# Antibody recognition of an anti-sigma factor antagonist

The target is an anti-sigma factor antagonist from Nitrospirota, or possibly one domain of it.

Target sequence: MRIAQRTNRDAVIFEITDEFTYSTRKEFTAAVEKVKQAGCRHLILNLRLVTFIDSAGIGLIALTAQQFQIEHRTLSLVGAQGTVKQTLELANIPKMVPLYPTDEAAVARRAA

Starting antibody Fv (VH and VL, each numbered sequentially): VH: QVQLQQSDAELVKPGASVKISCKASGYTFTRIIFHWVKQKPEQGLEWIGYIRTYSGKAKYNEKFKGKATLTADKSSSTAYMQLNSLTSEDSAVYFCKMEILQYWGQGTTLTVSS VL: DIVMTQSQKFMSTSLGNRVSVTCKASQNVGYYLAWFQQKPGQSPKTLIYSASFRLSGVPDRFTGSGSGTDFTLTINNVQSEDLAEYFCQQFNNFPYTFGGGTKLEIK

Predicted starting complex, target first:
């Protein structure tokens, strides 16, 4: 897993590359906690470059969404493709976390 | 539709080897981690190991090292488990399952007849 | 190895009742726990992943709760088709171990 961080207006964007799995769980969790402590209110997970996700990775998305809801923060997913998108749909993730085609769409939704 | 289709039931002699297959459809094969599970009525479910289809790397429960060998064939979209040096203790139903969303095959009954 | 304990091997209930299946881990497994249903003569079917999240198509009457060492699968408004054995499995530590199972009978 590689996480490139950037901002777009009020949103922090995690551009996640490669695997999103059990083996990368601590790296992801630490990155999320860091932006929460820095005052992040809207986190976007850009999954365009994610090539593989396992059940632990899906569970982390679901758990993060649940925590963000309790904390009155917003989580959005962007750019999931192919098998990763299929897996998210089978795991019922869109019911918990909105999926957008682009970062711009996710940011626009929040602002509305 | 995601489906795991396993090979037919096997009746074998003690000391033989058997190779159980698990063919995947409805999901990109190179994105699958296959797990293998043994079920006996009195002993419940035991995790044997997994194989990552992309790399061919396998991990084993220590109890099954030397007993089980896990392989995957990308060209046929099929994972395999070979069981060696069979004894009556190996008689069980064996399942393959996907790591993602825990889809299970229908099971393969192995009977080792003394 | 992490030992997963389902203290109730058998449970019996009536249609419409609420039943709870428990699972205890010998060590903290965080949220890395799944629940499976196995109906007579069938392969297991996953109900719950990461302790509390239902897969698509799993009825809302199935709920998972807990974290760490103590986990519960609750079945509200039990239906006749819920006659099955229920297993937990932890995915936190190698080897990934199963609970012994709980068989639910419906009167």
């Amino acid at each position: 897993m590689r996480i490139a961080q950037r901002t777009n207006r009020d949103a922090v964007i995690f551009e996640i590359t490669d695997e999103f799995t059990y083996s990368t769980r601590k790296e992801f969790t630490a990155a999320v906690e860091k932006v929460k402590q820095a005052g992040c209110r809207h986190l976007i997970l850009n999954l365009r470059l994610v090539t593989f996700i396992d059940s632990a990775g899906i569970g982390l998305i679901a758990l993060t969404a649940q925590q963000f809801q309790i904390e009155h923060r917003t989580l959005s997913l962007v750019g999931a493709q192919g098998t990763v998108k299929q897996t998210l749909e089978l795991a019922n993730i869109p019911k918990m976390v909105p999926l957008y085609p682009t970062d711009e769409a996710a940011v626009a939704r929040r602002a509305a | 539709q995601v489906q795991l289709q396993q090979s037919d039931a096997e009746l074998v002699k003690p000391g033989a080897s058997v190779k159980i297959s698990c063919k995947a459809s409805g999901y990109t094969f190179t994105r699958i981690i296959f797990h293998w599970v043994k079920q006996k009525p009195e002993q419940g479910l035991e995790w044997i190991g997994y194989i990552r289809t992309y790399s061919g790397k396998a991990k084993y429960n220590e109890k099954f090292k030397g007993k089980a060998t896990l392989t995957a064939d990308k060209s046929s979209s099929t994972a395999y488990m070979q069981l060696n040096s069979l004894t009556s203790e190996d008689s069980a139903v064996y399942f393959c399952k996907m790591e993602i969303l825990q889809y299970w095959g229908q099971g393969t009954t192995l009977t080792v007849s003394s | 190895d992490i030992v997963m304990t389902q203290s109730q091997k058998f449970m019996s209930t009536s249609l419409g009742n609420r039943v709870s299946v428990t699972c205890k881990a010998s060590q903290n497994v965080g949220y890395y726990l799944a629940w499976f249903q196995q109906k007579p003569g069938q392969s297991p079917k996953t109900l719950i992943y990461s302790a509390s999240f239902r897969l698509s198509g799993v009825p809302d009457r199935f709920t998972g709760s807990g974290s760490g060492t103590d986990f519960t699968l609750t079945i509200n408004n039990v239906q006749s088709e819920d006659l099955a054995e229920y297993f937990c499995q932890q995915f936190n530590n190698f080897p990934y171990t199963f609970g012994g199972g709980t068989k639910l009978e419906i009167k």

All structures and effects described here are computed predictions, not measurements.

## 1. VH I100P

VH I100, in CDR-H3, lies against target D54, I58 and T87. With proline here, the modelled interaction gets stronger, and the variant becomes the running best. The ring stays against target D54 and T87 but gives up I58. Contacts alone do not explain the gain; proline may hold the loop in a favorable shape.

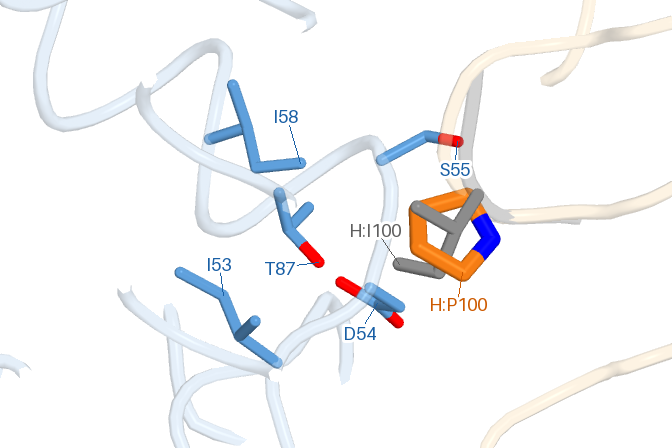
VH I100P beside target D54, I58 and T87, with the old side chain gray, the new one orange and target residues blue. Dashes in these pictures mark polar contacts in a single prediction; the text goes by what most predictions agree on, which may be fewer bonds.

## 2. VL F53L

VL F53, in CDR-L2, covers the helical target residues A62, L63, Q66 and M96. The leucine variant scores below the running best and is dropped. Leucine reaches only target A62 and M96, and VL Y49 loses touch with target G59. This largely nonpolar patch probably suits the broader phenyl ring.

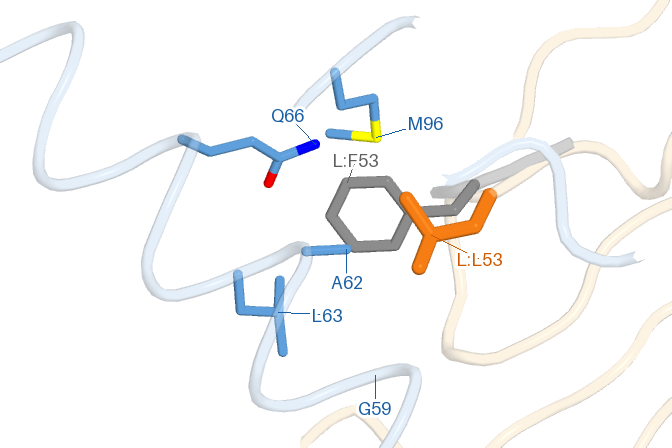
VL F53L near target A62, L63, Q66 and M96.

## 3. VH F34M and E99D

VH F34, in CDR-H1, has no consistent target contact. VH E99, in CDR-H3, hydrogen-bonds to target S55, close to the like charge of target D54. Together the mutations are predicted to be beneficial, and both are carried forward.

VH D99 adds a hydrogen bond to the backbone of target S55, although the like charge remains nearby. The shorter acid may fit better, but an indirect effect of VH M34, which also makes no lasting contact, cannot be excluded.

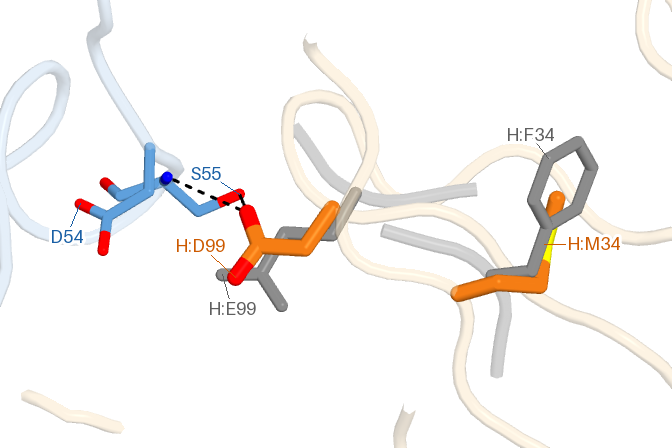
VH E99D and F34M, shown with target D54 and S55.

## 4. VL F53N

Asparagine replaces the VL phenylalanine resting on target A62, L63, Q66 and M96. The modelled interaction gets weaker, so phenylalanine stays. VL N53 only grazes target G59, A62, Q66 and M96. Like leucine, it covers less of the patch, and its polar amide is probably a poor partner for nonpolar side chains.

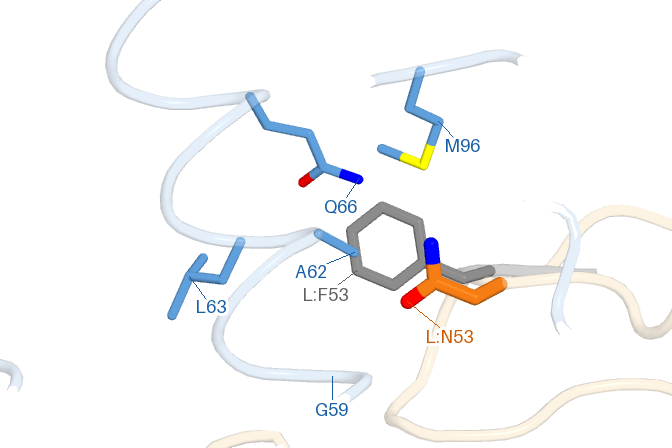
VL F53N near target G59, A62, L63, Q66 and M96.

## 5. VL L55Y

VL L55, in CDR-L2, just brushes target L90, A91 and N92, where a helix gives way to a loop. Tyrosine scores above the running best and is adopted. It settles against target A91, suggesting that the larger ring fills space that leucine leaves open.

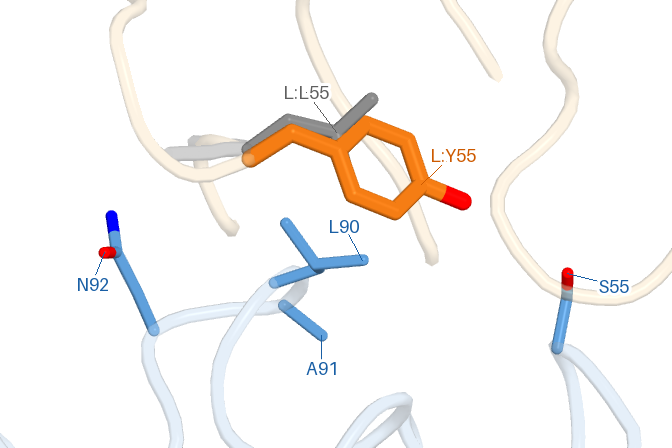
VL L55Y beside target L90, A91 and N92.

## 6. VH D99N with VL Y31I, F53L and S56Y

VH D99 hydrogen-bonds to target S55. VL Y31, in CDR-L1, touches target L63, and VL F53 covers the patch around it. VL S56, in CDR-L2, rests on target L90, and their backbones share a hydrogen bond. The combination is predicted to be strongly deleterious and is discarded.

The antibody docks differently. VH N99 bonds to target R73 and the backbone of K36 and Q37, VL I31 meets target Q5 and V12, VL L53 meets target T7 and D10, and VL Y56 has no stable partner. VL F53L is unfavorable alone, but no single mutation can be blamed for the move.

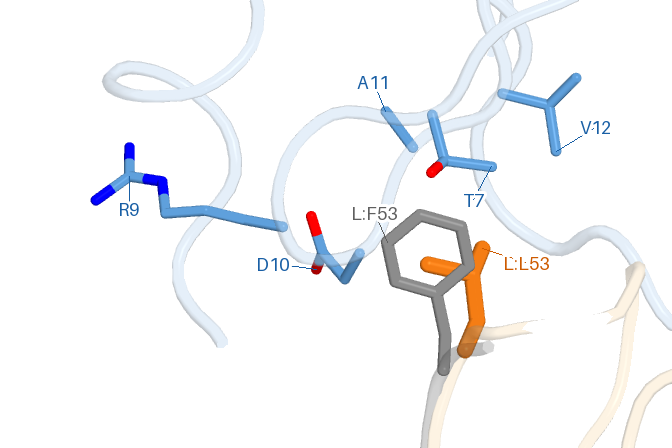
VL F53L near target T7, D10 and V12, with the old binder laid onto the new pose.

## 7. VH R31K

VH R31, in CDR-H1, hydrogen-bonds to the backbone of target loop residue T51 and leans on target T83. Lysine is predicted to be neutral, leaving the running best unchanged. It preserves both interactions and also touches target F52. Either long, basic side chain seems able to donate the hydrogen bond.

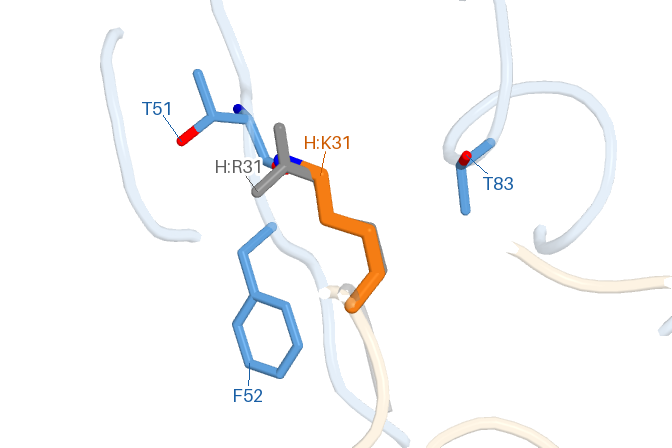
VH R31K beside target T51, F52 and T83.

## 8. VL Y31I and Y49D

VL Y31 touches target L63. The framework residue VL Y49 lies against target I58, G59 and A91 and hydrogen-bonds to the backbone of that alanine. The variant scores far below the running best and is dropped.

VL I31 still reaches target L63, whereas VL D49 trades the tyrosine's contacts for a hydrogen bond to target S55. VL F53 shifts from target L63 toward I58 and A91, and VL S56 releases target L90. Placing a small acid on a nonpolar surface is the likelier cause, though neither mutation is tested alone.

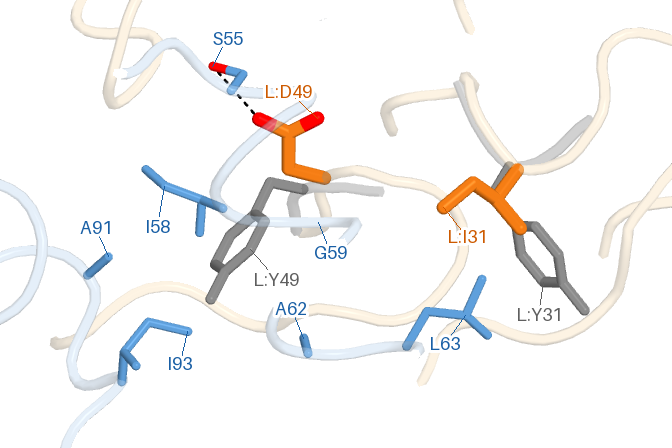
VL Y49D and Y31I, shown with target S55, I58, G59, L63 and A91.

## 9. VH R31L and VL F53W

VH R31 bonds to the target T51 backbone, while VL F53 spans target A62, L63, Q66 and M96. With leucine and tryptophan in their places, the modelled interaction gets much weaker, and neither is kept.

VH L31 touches target F52 and T83, but its side chain cannot donate a hydrogen bond. VL W53 meets target A62, I93 and M96 and bonds to the target A91 backbone, while VL Y49 loses its own bond there. VH Y27 also leaves target Q86, and VL Y32 leaves target A56. The missing donor, the bulkier ring or both may be responsible.

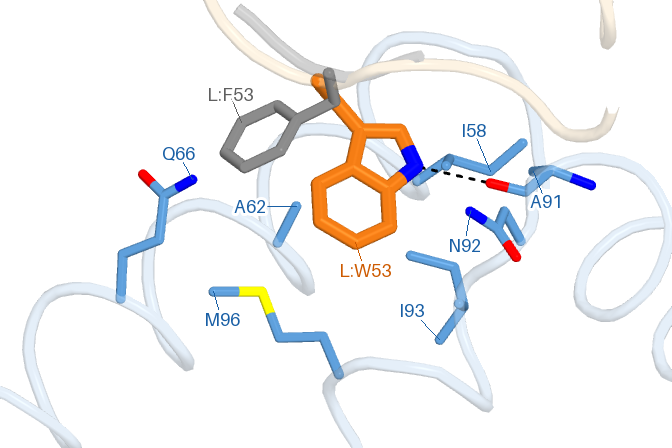
VL F53W among target A62, A91, I93 and M96.

## 10. VH R31L and D99Q with VL Y32D and F53I

VH R31 and D99 hydrogen-bond to target T51 and S55, respectively. VL Y32, in CDR-L1, nestles against target Y22, R25 and A56, and VL F53 covers the patch around target A62. This set is predicted to be strongly deleterious and is not retained. The model cannot place the antibody reliably, so the new contacts are unknown. Altering several polar and aromatic anchors at once plausibly leaves too little to define the pose.

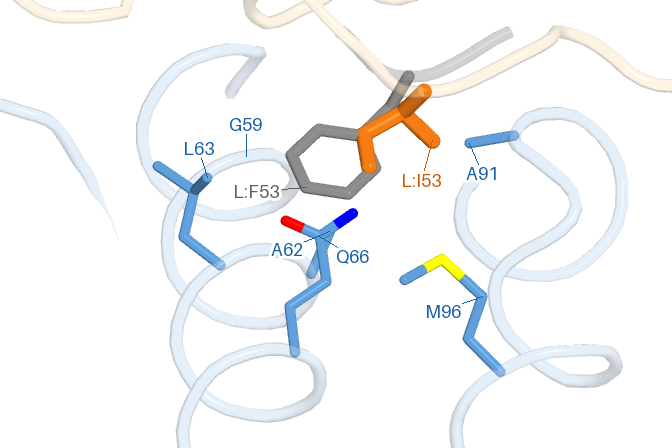
VL F53I, shown with target A62, L63, Q66 and M96.

## 11. VH Y103W with VL Y49W, F53M and S56D

VH Y103, in CDR-H3, skims target L90. VL Y49, F53 and S56 form a row of contacts that includes target I58, A91, A62 and L90. The variant scores far below the running best, which stands.

VH W103 makes no lasting contact, VL W49 retains only target I58, VL M53 keeps target A62 and M96, and VL D56 merely brushes target L90 and N92. Hydrogen bonds to the target L90 and A91 backbones disappear, as do those from the VH backbone to target Q86 and S55. A salt bridge between VH R52 and target E19 is among the gains, but these apparently cannot offset such widespread loosening.

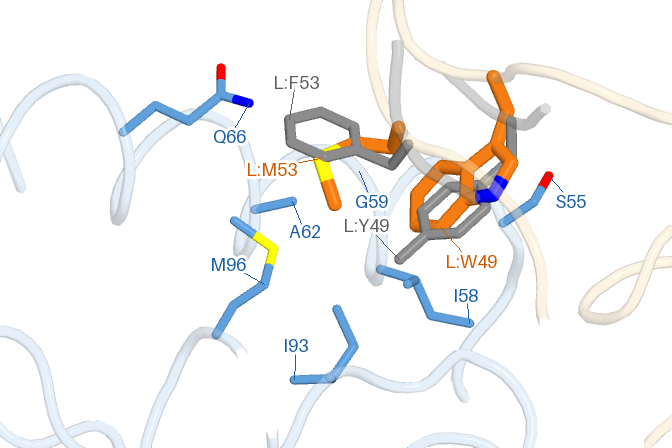
VL Y49W and F53M, shown with target I58, G59, A62 and M96.

## 12. VH T28D

VH T28, in CDR-H1, hydrogen-bonds to the helical target residue T83. Aspartate scores level with the running best and is not adopted. It touches target T83 without the hydrogen bond, which therefore seems dispensable.

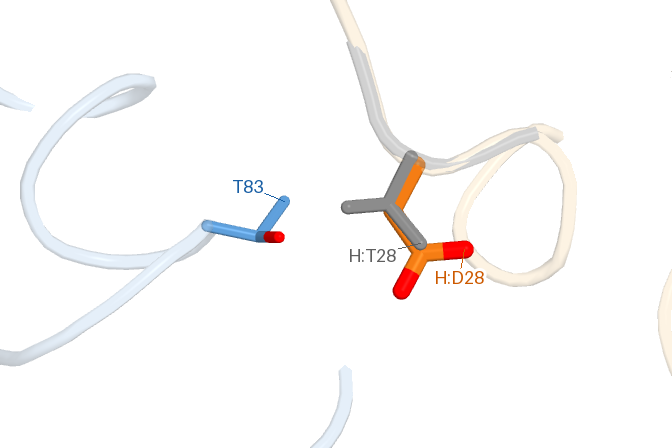
VH T28D beside target T83.

## 13. VH R52E

VH R52, in CDR-H2, has only a glancing contact with target F52 in the running best. Reversing its charge leaves the modelled interaction about the same, and arginine stays. VH E52 has no regular partner, while VH Q102 gains a hydrogen bond to target S55. Position 52 of VH appears peripheral.

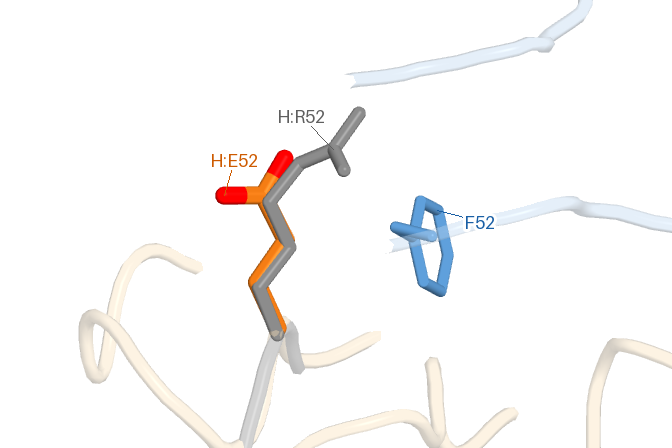
VH R52E near target F52.

## 14. VH L101E

VH L101, in CDR-H3, sits against target T87, L90 and A91, and its backbone hydrogen-bonds to target S55. With glutamate, the modelled interaction gets much weaker, so leucine remains.

VH E101 holds none of these contacts, and VL N92 loses a hydrogen bond to target Y22, although VH R52 pairs with target E19. A carboxylate is costly to bury, which probably keeps it off this largely nonpolar helix face.

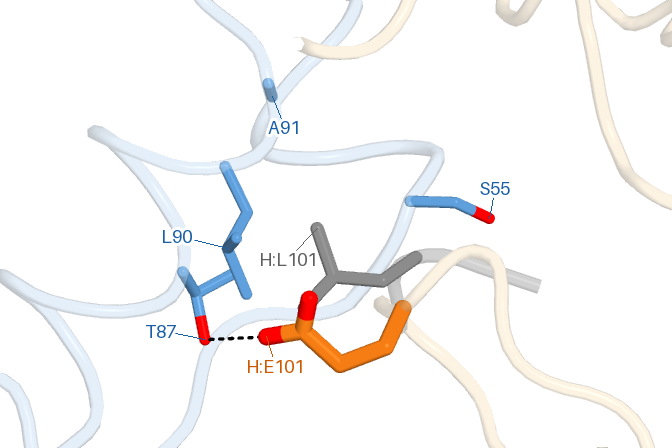
VH L101E, shown with target S55, T87, L90 and A91.

## 15. VH R31K and Q102D

VH R31 contacts target T51 and T83, while VH Q102, in CDR-H3, only grazes target S55. The pair is predicted to be neutral and is not carried forward. Lysine preserves the arginine's contacts, and aspartate remains marginal. VH L101 slips off target A91, suggesting that this part of its contact is expendable.

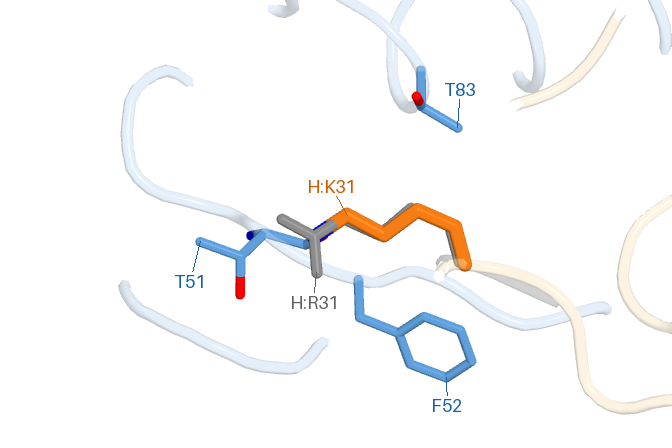
VH R31K, shown with target T51, F52 and T83.

## 16. VL N92D

VL N92, in CDR-L3, hydrogen-bonds through both backbone and side chain to target loop residue Y22. The aspartate variant scores about the same as the running best, which is retained. The bonds persist, probably because the similarly shaped side chain can still accept a hydrogen bond.

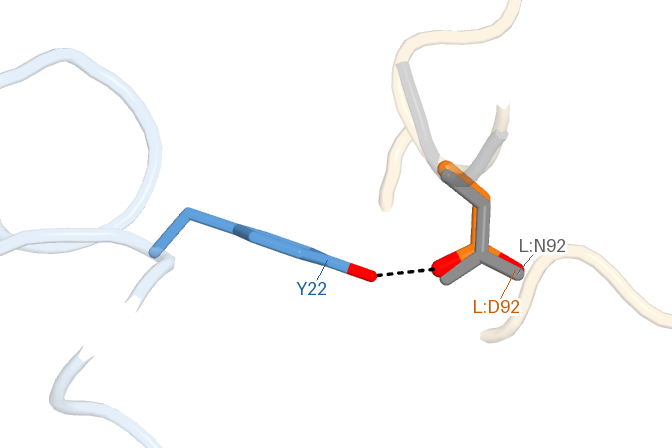
VL N92D beside target Y22.

## 17. VL Y49F and Y55R

Both VL tyrosines touch target A91; VL Y49 also bonds to its backbone and covers target I58 and G59. Replacing them is predicted to be strongly deleterious, and both tyrosines stay.

VL F49 keeps target I58 and G59 but lacks the hydroxyl for the hydrogen bond, and VL R55 finds no stable partner. Neither holds target A91. That shared loss likely matters, though the individual costs cannot be separated.

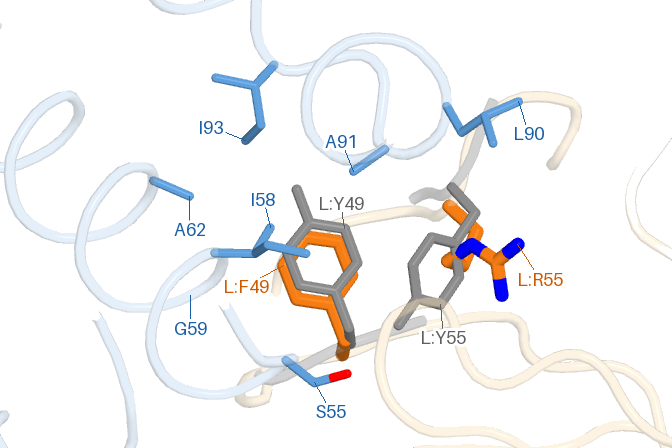
VL Y49F and Y55R, shown with target I58, G59 and A91.

## 18. VH R31K with VL S52L, F91S and N92D

VH R31 bonds to target T51, and VL N92 to target Y22. VL S52, in CDR-L2, has no consistent contact, and VL F91, in CDR-L3, skims target Y22. The modelled interaction gets stronger, making this variant the running best.

VH K31 and VL D92 preserve the hydrogen bonds. VL L52 lightly touches target L63 and Q66, VL S91 still skims target Y22, and VH L101 loses target A91. Since VH R31K and VL N92D are each neutral alone, VL S52L or F91S may contribute, but neither is isolated and the contacts offer little explanation.

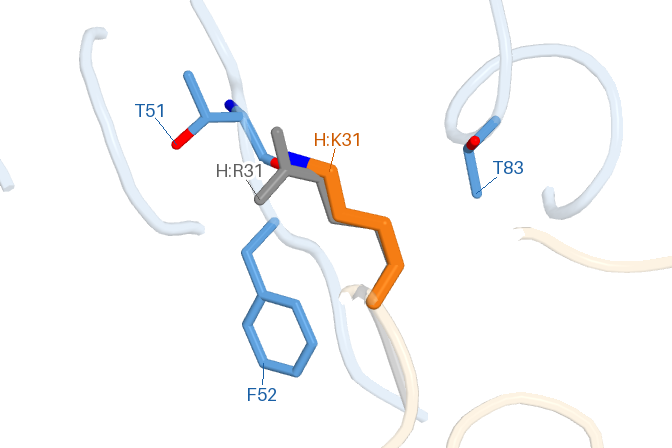
VH R31K near target T51, F52 and T83.

## What the target wants from a binder

Variant 18 is the best overall and scores far above the start, with a confidently predicted interface. It carries VH R31K, F34M, E99D and I100P, and VL S52L, L55Y, F91S and N92D.

Final sequence: VH: QVQLQQSDAELVKPGASVKISCKASGYTFTKIIMHWVKQKPEQGLEWIGYIRTYSGKAKYNEKFKGKATLTADKSSSTAYMQLNSLTSEDSAVYFCKMDPLQYWGQGTTLTVSS VL: DIVMTQSQKFMSTSLGNRVSVTCKASQNVGYYLAWFQQKPGQSPKTLIYSALFRYSGVPDRFTGSGSGTDFTLTINNVQSEDLAEYFCQQSDNFPYTFGGGTKLEIK

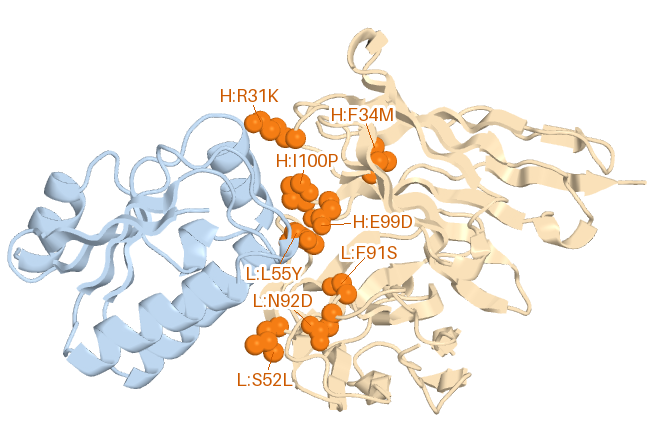
The final complex, with the target pale blue, the binder pale orange and side chains that differ from the start as orange spheres.

The predictions favor nonpolar cover for the target's helices: leucine at VH 101 against target T87 and L90, proline beside it at VH 100, and phenylalanine at VL 53 over target A62, L63 and M96. Around target A91, they favor tyrosines at VL 49 and 55, with the former's hydroxyl bonding to the target backbone.

The favored polar contacts use lysine or arginine at VH 31 for target T51, aspartate at VH 99 for target S55, and asparagine or aspartate at VL 92 for target Y22. VH Y27 and VL Y31, Y32 and S56 also line the interface, although none is changed alone. VH 28, 52 and 102 tolerate acids without predicted gain.

The predictions argue against a negative charge at VH 101, smaller side chains at VL 53, and combinations that disturb VL Y49 or remove several anchors at once.